# Reading a minibinder interface on a LysM protein

The binder covers a surface of short helices and loops, where tyrosines and aliphatic side chains mingle with polar and charged groups. That surface belongs to a LysM peptidoglycan-binding domain-containing protein from Bacillota, and the binder is a 64-residue design with three helices. All structures and binding outcomes here are predictions, with no experiment behind them.

Target sequence: MDVYTIKPGDTLYSICKSYDVSVCDLMMANKIRNPYNLRIGTKICIPSDTDPTEAMEPTEPACQGTLYTVEKGDTLYMIAKMHRVSLNAIMEANPDIDPYNLRAGMKLCIPK

Starting binder: SDEPEIFMEIAKIMEVMLFGGYSIEDFQEFAENAIEDLEEKGYPKLVEEVKEMAEDFEEEFKNQ

Every substitution is in the binder. Each mutant is built from and compared with the current lead, which is initially the starting design.

## 1. Mutant M53W

Met53, in helix 3, packs against target Tyr77. Does M53W retain, exceed or fall short of the current lead's predicted binding?

Result: It falls short. The mutant has no reliably modelled pose, so its contacts are unknown. Tryptophan may be too bulky for this spot.

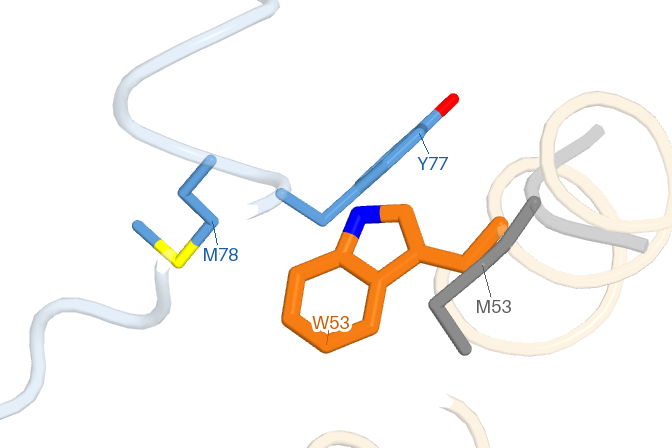
M53W near target Tyr77 and Met78, with the old side chain gray, the new one orange and target residues blue. These views use one predicted model apiece and draw its polar contacts as dashes; the description keeps to bonds found in a majority of the models.

## 2. Mutant M8R, N33F

Met8 in helix 1 rests on target Gly73, and Asn33 in helix 2 on target Tyr36. Would M8R with N33F be a predicted step backward?

Result: No, a step forward, and this becomes the current lead. Arg8 extends to target Thr75 and Met78, while Phe33 only grazes target Asn34. Arginine's reach may help, but neither substitution is tested alone.

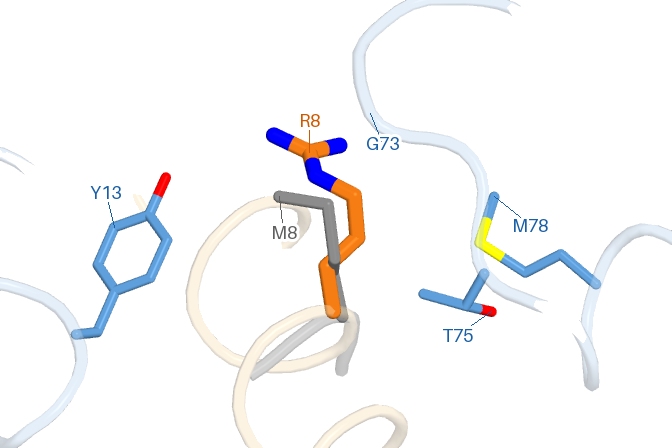
M8R with target Tyr13, Gly73, Thr75 and Met78.

## 3. Mutant A11S

Ala11, in helix 1, sits against target Thr75. Is the design predicted to bind worse after A11S?

Result: No, about the same, so the current lead stays. Ser11 keeps the packing and adds a hydrogen bond to Thr75, which perhaps only repays the cost of taking its hydroxyl out of water.

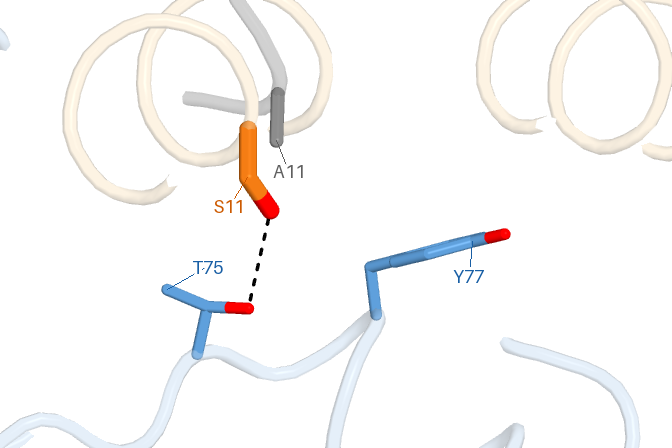
A11S with target Thr75 and Tyr77.

## 4. Mutant A11D, E60I

Ala11 touches target Thr75. Glu60, in helix 3, packs on target Ser86 and Leu87 and hydrogen-bonds to target Leu87 and Asn88. Does A11D with E60I grip more tightly in the model?

Result: Seemingly not; the predicted grip loosens, and no dependable pose emerges. Isoleucine cannot make side-chain hydrogen bonds, and aspartate may bury a charge. Either could be responsible.

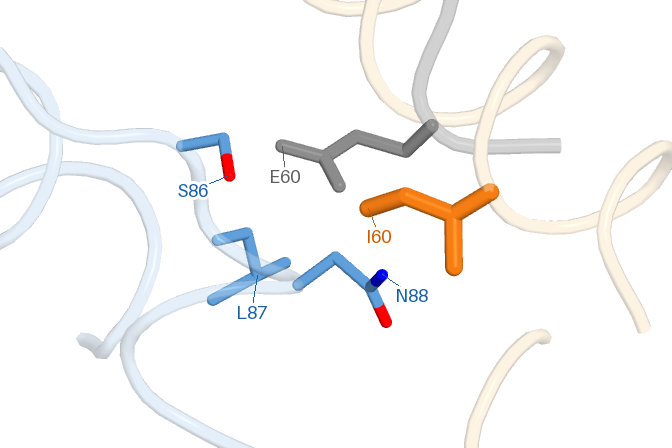
E60I with target Ser86, Leu87 and Asn88.

## 5. Mutant D2G, A11S

Asp2, early in helix 1, has no lasting target contact, while Ala11 meets target Thr75. Does D2G with A11S match, beat or trail the current lead's predicted binding?

Result: It roughly matches it and is not kept. Ser11 again hydrogen-bonds to Thr75, and Gly2 stays off the interface, suggesting that position 2 matters little.

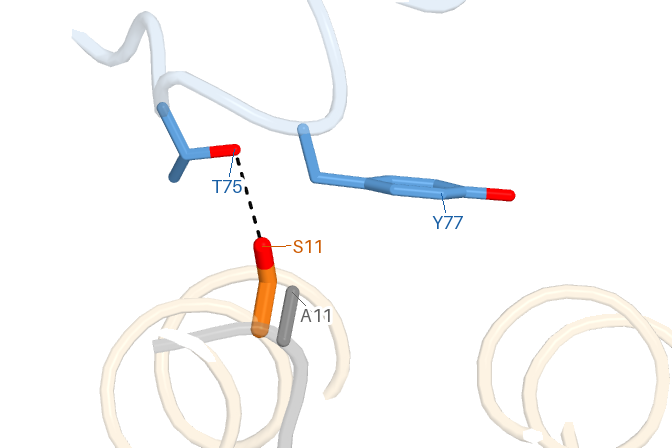
A11S beside target Thr75 and Tyr77.

## 6. Mutant E15M, E29M

Glu15, in helix 1, hydrogen-bonds to target Thr75 and the backbone of target Leu76 and Tyr77. Glu29, in helix 2, brushes target Asn34. Would E15M with E29M set predicted binding back?

Result: Yes, badly, and the binder cannot be placed with confidence. Methionine may keep glutamate's length at position 15 without its hydrogen bonds, though E29M could contribute.

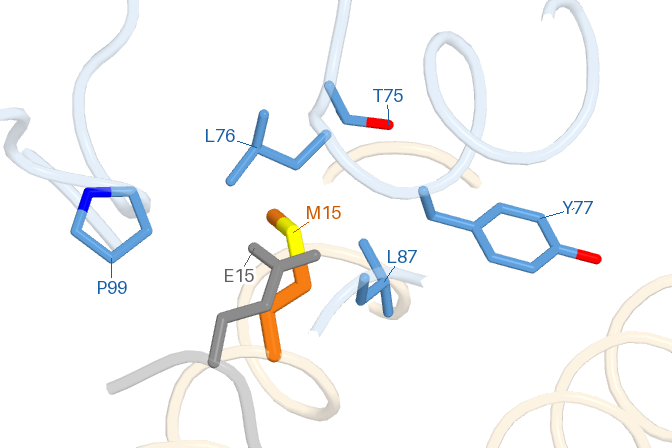
E15M with target Thr75, Leu76, Tyr77, Leu87 and Pro99.

## 7. Mutant E15T

Glu15 packs against target Leu76 amid those same hydrogen bonds. Is the design a worse binder in the model after E15T?

Result: No, it is predicted to bind better and becomes the current lead. Thr15 gives up the hydrogen bonds and packs against target Pro99 and Tyr100. A short, neutral side chain plausibly fits here better than long glutamate or methionine.

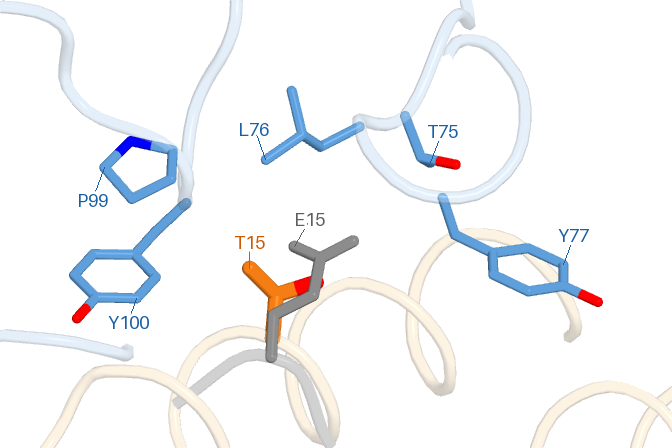
E15T with target Thr75, Leu76, Tyr77, Pro99 and Tyr100.

## 8. Mutant F7I, M53F

Phe7, in helix 1, lies against target Tyr77 and Met78, and Met53 also meets Tyr77. Is F7I with M53F expected to hold on more tightly?

Result: Seemingly not; its modelled hold weakens. Ile7 loses steady contact, while Phe53 still reaches Tyr77. The missing ring at position 7 is a likely cause, although both aromatic replacements for Met53 also appear in poorer mutants.

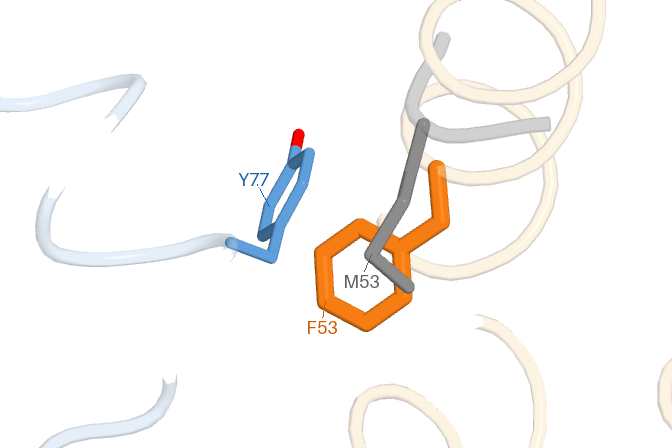
M53F with target Tyr77.

## 9. Mutant I10H, G20N, V47A

Ile10 in helix 1 grazes target Tyr36, and loop residue Gly20 grazes target Tyr100. Val47 in helix 3 makes no steady target contact. Do I10H, G20N and V47A preserve, raise or lower predicted binding?

Result: They lower it sharply, leaving no trustworthy pose. The old contacts do not explain this. Replacing hydrophobic Ile10 and Val47 might disturb the binder's own core.

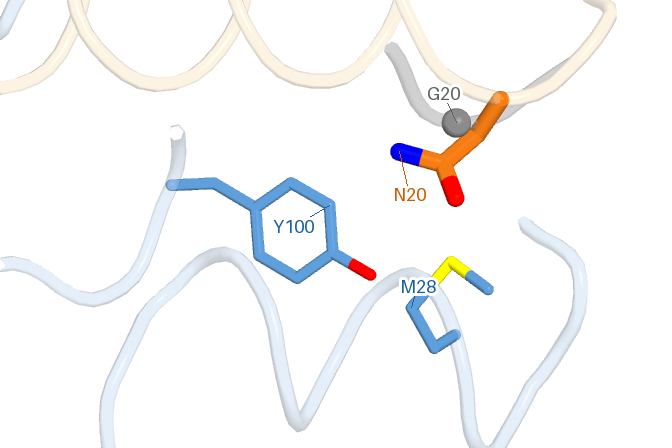
G20N with target Met28 and Tyr100.

## 10. Mutant E52V

Glu52, in helix 3, forms a salt bridge with target Lys81. Would E52V be a step backward in the prediction?

Result: No, more like standing still, and the current lead remains. Val52 merely skims target Tyr77. The bridge seems dispensable, perhaps because binder Asp56 also pairs with Lys81.

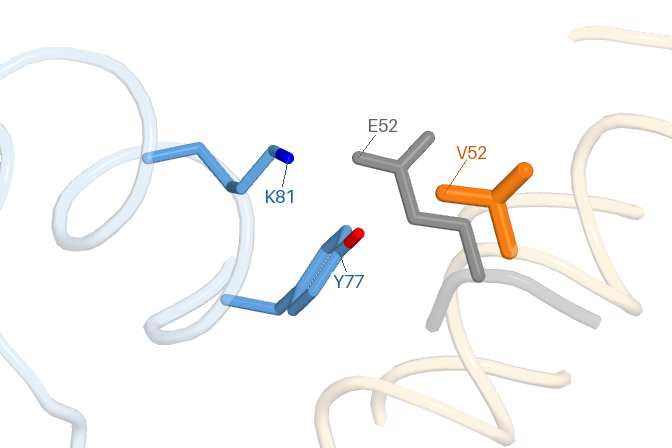
E52V with target Tyr77 and Lys81.

## 11. Mutant V16M, G20N

Val16, in helix 1, packs on target Cys24, Met27 and Tyr100, and Gly20 lightly touches Tyr100. Is predicted binding worse after V16M with G20N?

Result: No, it is better, giving a new current lead. Met16 keeps valine's partners, and both it and Asn20 reach target Met28. Fuller coverage of this hydrophobic patch probably helps, though the credit cannot be divided. Evidently Asn20 can be tolerated, despite mutant 9.

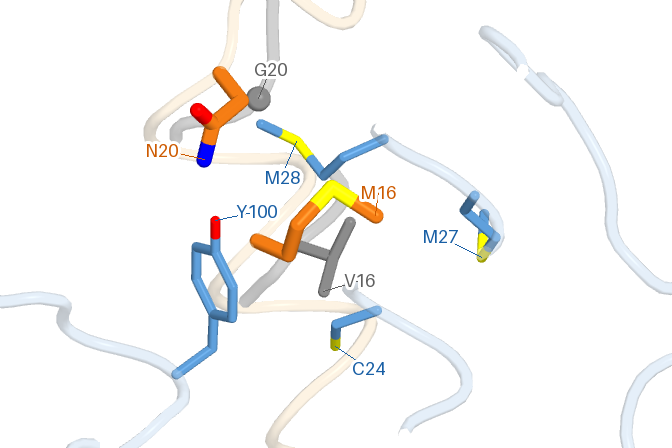
V16M and G20N with target Cys24, Met27, Met28 and Tyr100.

## 12. Mutant F30M, Q64H

Phe30, in helix 2, covers target Pro35 and Tyr36, while terminal Gln64 brushes target Asn88. Does F30M with Q64H tighten the modelled grip?

Result: Seemingly not; the predicted grip slackens. Yet Met30 adds contact with target Asn34, and His64 hydrogen-bonds to Asn88. The contacts alone do not explain the decline, but a flat ring may suit Pro35 and Tyr36 better than a flexible chain.

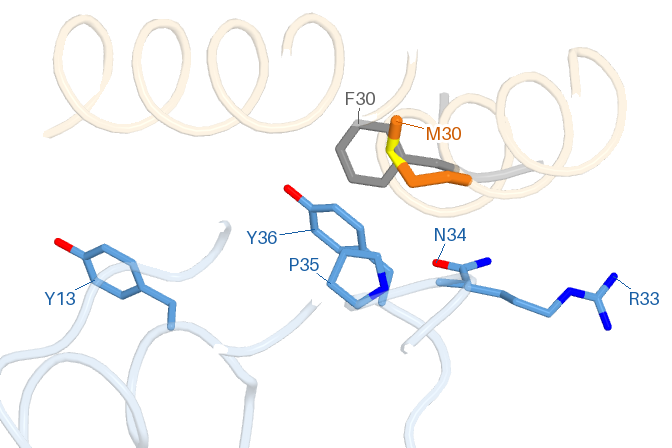
F30M with target Tyr13, Arg33, Asn34, Pro35 and Tyr36.

## 13. Mutant I13P, M16V, N20K

Ile13, in helix 1, packs on target Tyr13, Val23 and Met27. Met16 spans target Cys24, Met27, Met28 and Tyr100, and Asn20 meets Met28. Do I13P, M16V and N20K retain, exceed or fall short of the current lead's predicted binding?

Result: They fall far short. Pro13 loses Tyr13 and Val23, and Val16 loses Met28, although Lys20 adds Cys24 and Tyr100. Proline, which cannot donate a backbone hydrogen bond, may also distort the helix.

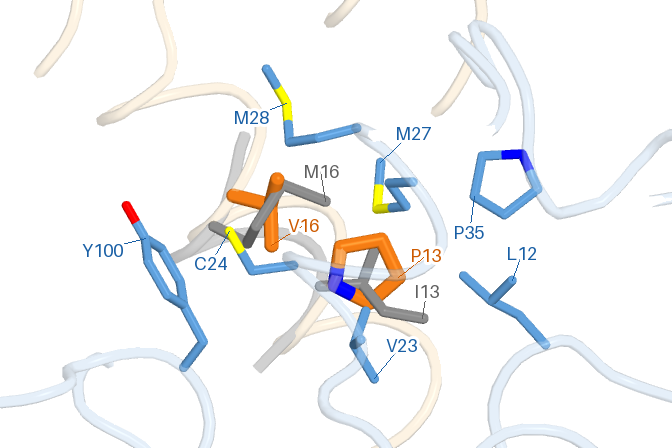
M16V and I13P with target Leu12, Val23, Cys24, Met27, Met28, Pro35 and Tyr100.

## 14. Mutant F19E, Q64P

Phe19, at the end of helix 1, nestles among target Leu87, Asn88, Met91 and Pro99. Gln64 skims Asn88. Would F19E with Q64P be a predicted setback?

Result: Yes, a large one. Glu19 keeps only Pro99, while Pro64 still skims Asn88. Swapping a ring for a charge in this largely hydrophobic site is the likelier cause.

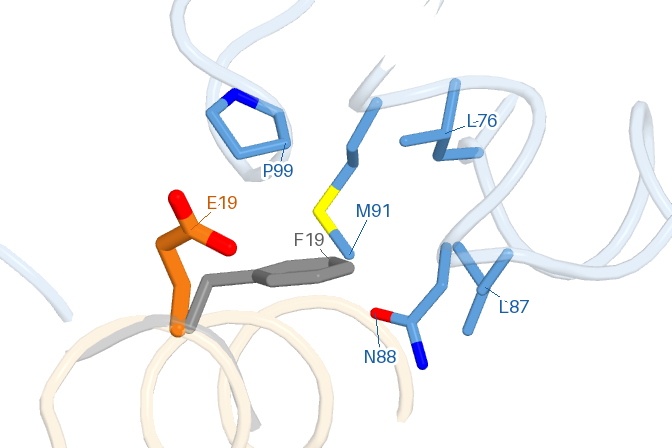
F19E with target Leu76, Leu87, Asn88, Met91 and Pro99.

## 15. Mutant A11S, K12R, K62L

In helix 1, Ala11 touches target Thr75 and Lys12 lies on target Tyr100. Lys62, in helix 3, has no regular target partner. Is the design expected to bind worse after A11S, K12R and K62L?

Result: No, better, and this becomes the current lead. Ser11 hydrogen-bonds to Thr75, Arg12 stays on Tyr100, and Leu62 remains off the interface. A11S made little difference earlier, so arginine's flat guanidinium against the ring, or an indirect effect of Leu62, may matter more.

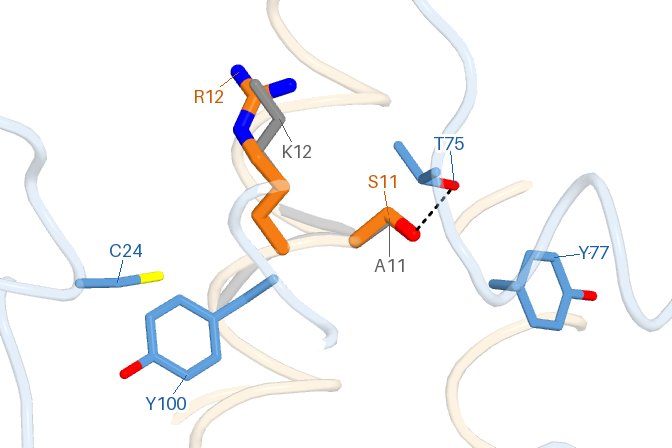
K12R and A11S with target Cys24, Thr75, Tyr77 and Tyr100.

## 16. Mutant I13T, L18W

Ile13 contacts target Tyr13, Val23 and Met27, while Leu18, also in helix 1, contacts target Leu87. Does I13T with L18W hold on more tightly in the model?

Result: Seemingly not; the predicted hold is much looser. Thr13 keeps only Met27. Trp18 spreads to target Asn88 and Met91, but binder Phe19 loses Leu87 and Asn88, suggesting that tryptophan crowds its neighbour.

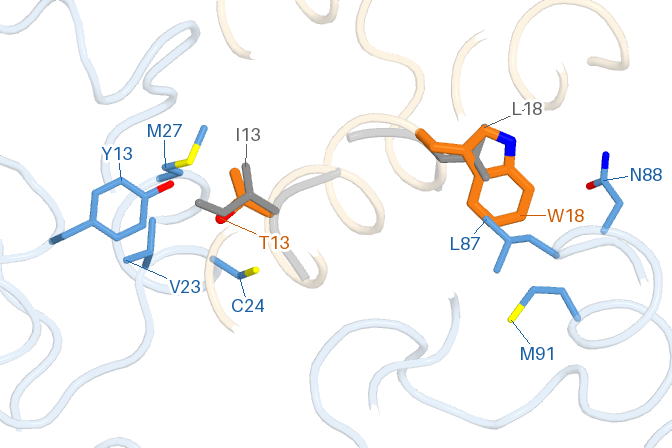
I13T and L18W with target Tyr13, Val23, Cys24, Met27, Leu87, Asn88 and Met91.

## 17. Mutant N20S

Asn20, in the loop after helix 1, rests on target Met28. Does N20S match, beat or trail the current lead's predicted binding?

Result: It about matches it and is not carried forward. Ser20 also touches Met28, so either small polar residue appears to serve.

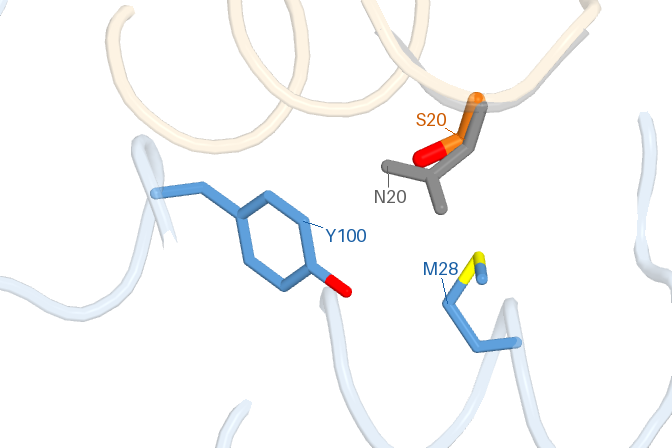
N20S with target Met28 and Tyr100.

## 18. Mutant R8T, N20I, F30V

Arg8 lies along target Gly73 and Thr75, Asn20 on target Met28, and Phe30 over target Pro35 and Tyr36. Would R8T, N20I and F30V move predicted binding backward?

Result: Yes, a long way. Thr8 loses Gly73, Ile20 adds target Met27, and Val30 adds target Asn34. Binder Ile13 also leaves target Tyr13 and Val23, hinting at a shifted fit that cannot be pinned on one substitution.

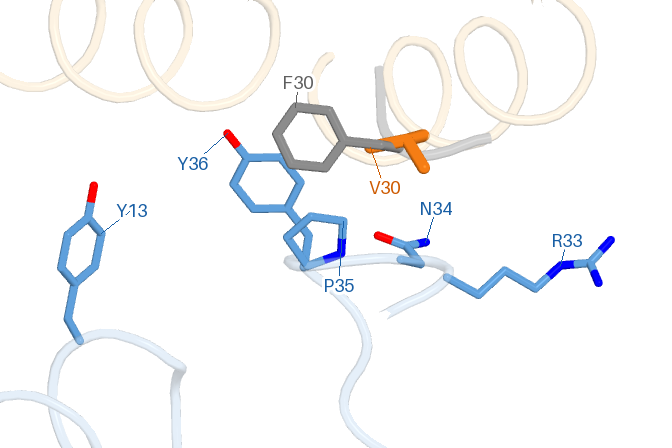
F30V with target Tyr13, Arg33, Asn34, Pro35 and Tyr36.

## 19. Mutant F33Q, E60S

Phe33 now packs on target Tyr36, and Glu60 hydrogen-bonds to target Leu87 and Asn88. Is the design a worse binder in the model after F33Q with E60S?

Result: Yes, it is predicted to bind worse, so the current lead stands. Gln33 keeps Tyr36 and hydrogen-bonds to target Asn34, but Ser60 only brushes its partners. Serine is probably too short to replace glutamate's hydrogen bonds, though F33Q may contribute.

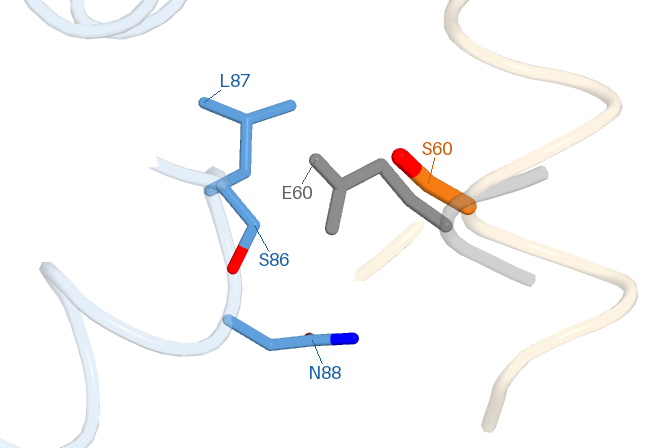
E60S with target Ser86, Leu87 and Asn88.

## The best design

Mutant 15 is the best overall, carrying M8R, A11S, K12R, E15T, V16M, G20N, N33F and K62L. It is predicted to bind far better than the starting design, with a confidently modelled interface.

Final binder: SDEPEIFREISRIMTMMLFNGYSIEDFQEFAEFAIEDLEEKGYPKLVEEVKEMAEDFEEEFLNQ

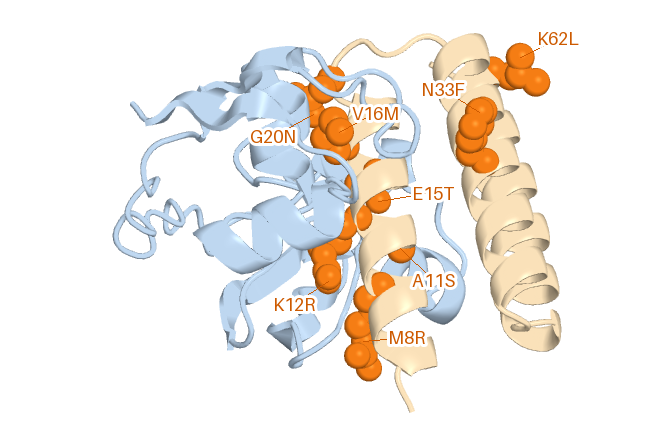
The final complex, with the target pale blue, the binder pale orange and side chains that differ from the start as orange spheres.

## What this target wants

The predictions favor hydrophobic coverage from helix 1: Ile13 and Met16 on the target patch from Val23 to Met28, Phe19 among target Leu87, Met91 and Pro99, and Phe7 on target Tyr77 and Met78. Between them, they favor short, neutral threonine at position 15, the only improvement traced to a single substitution. Arginines at 8 and 12 belong to improved mutants, and small residues suit 11 and 20.

On the other helices, the predictions favor keeping Phe30 over target Pro35 and Tyr36, flexible Met53 against target Tyr77, and Glu60 hydrogen-bonded to target Leu87 and Asn88. Binder Glu52's salt bridge appears optional.

They disfavor tryptophan at 53 and, less certainly because other substitutions came along, extra bulk at 18, acidic residues at 11 or 19, methionine at 15, and proline or threonine at 13. An added contact or hydrogen bond does not by itself bring better predicted binding.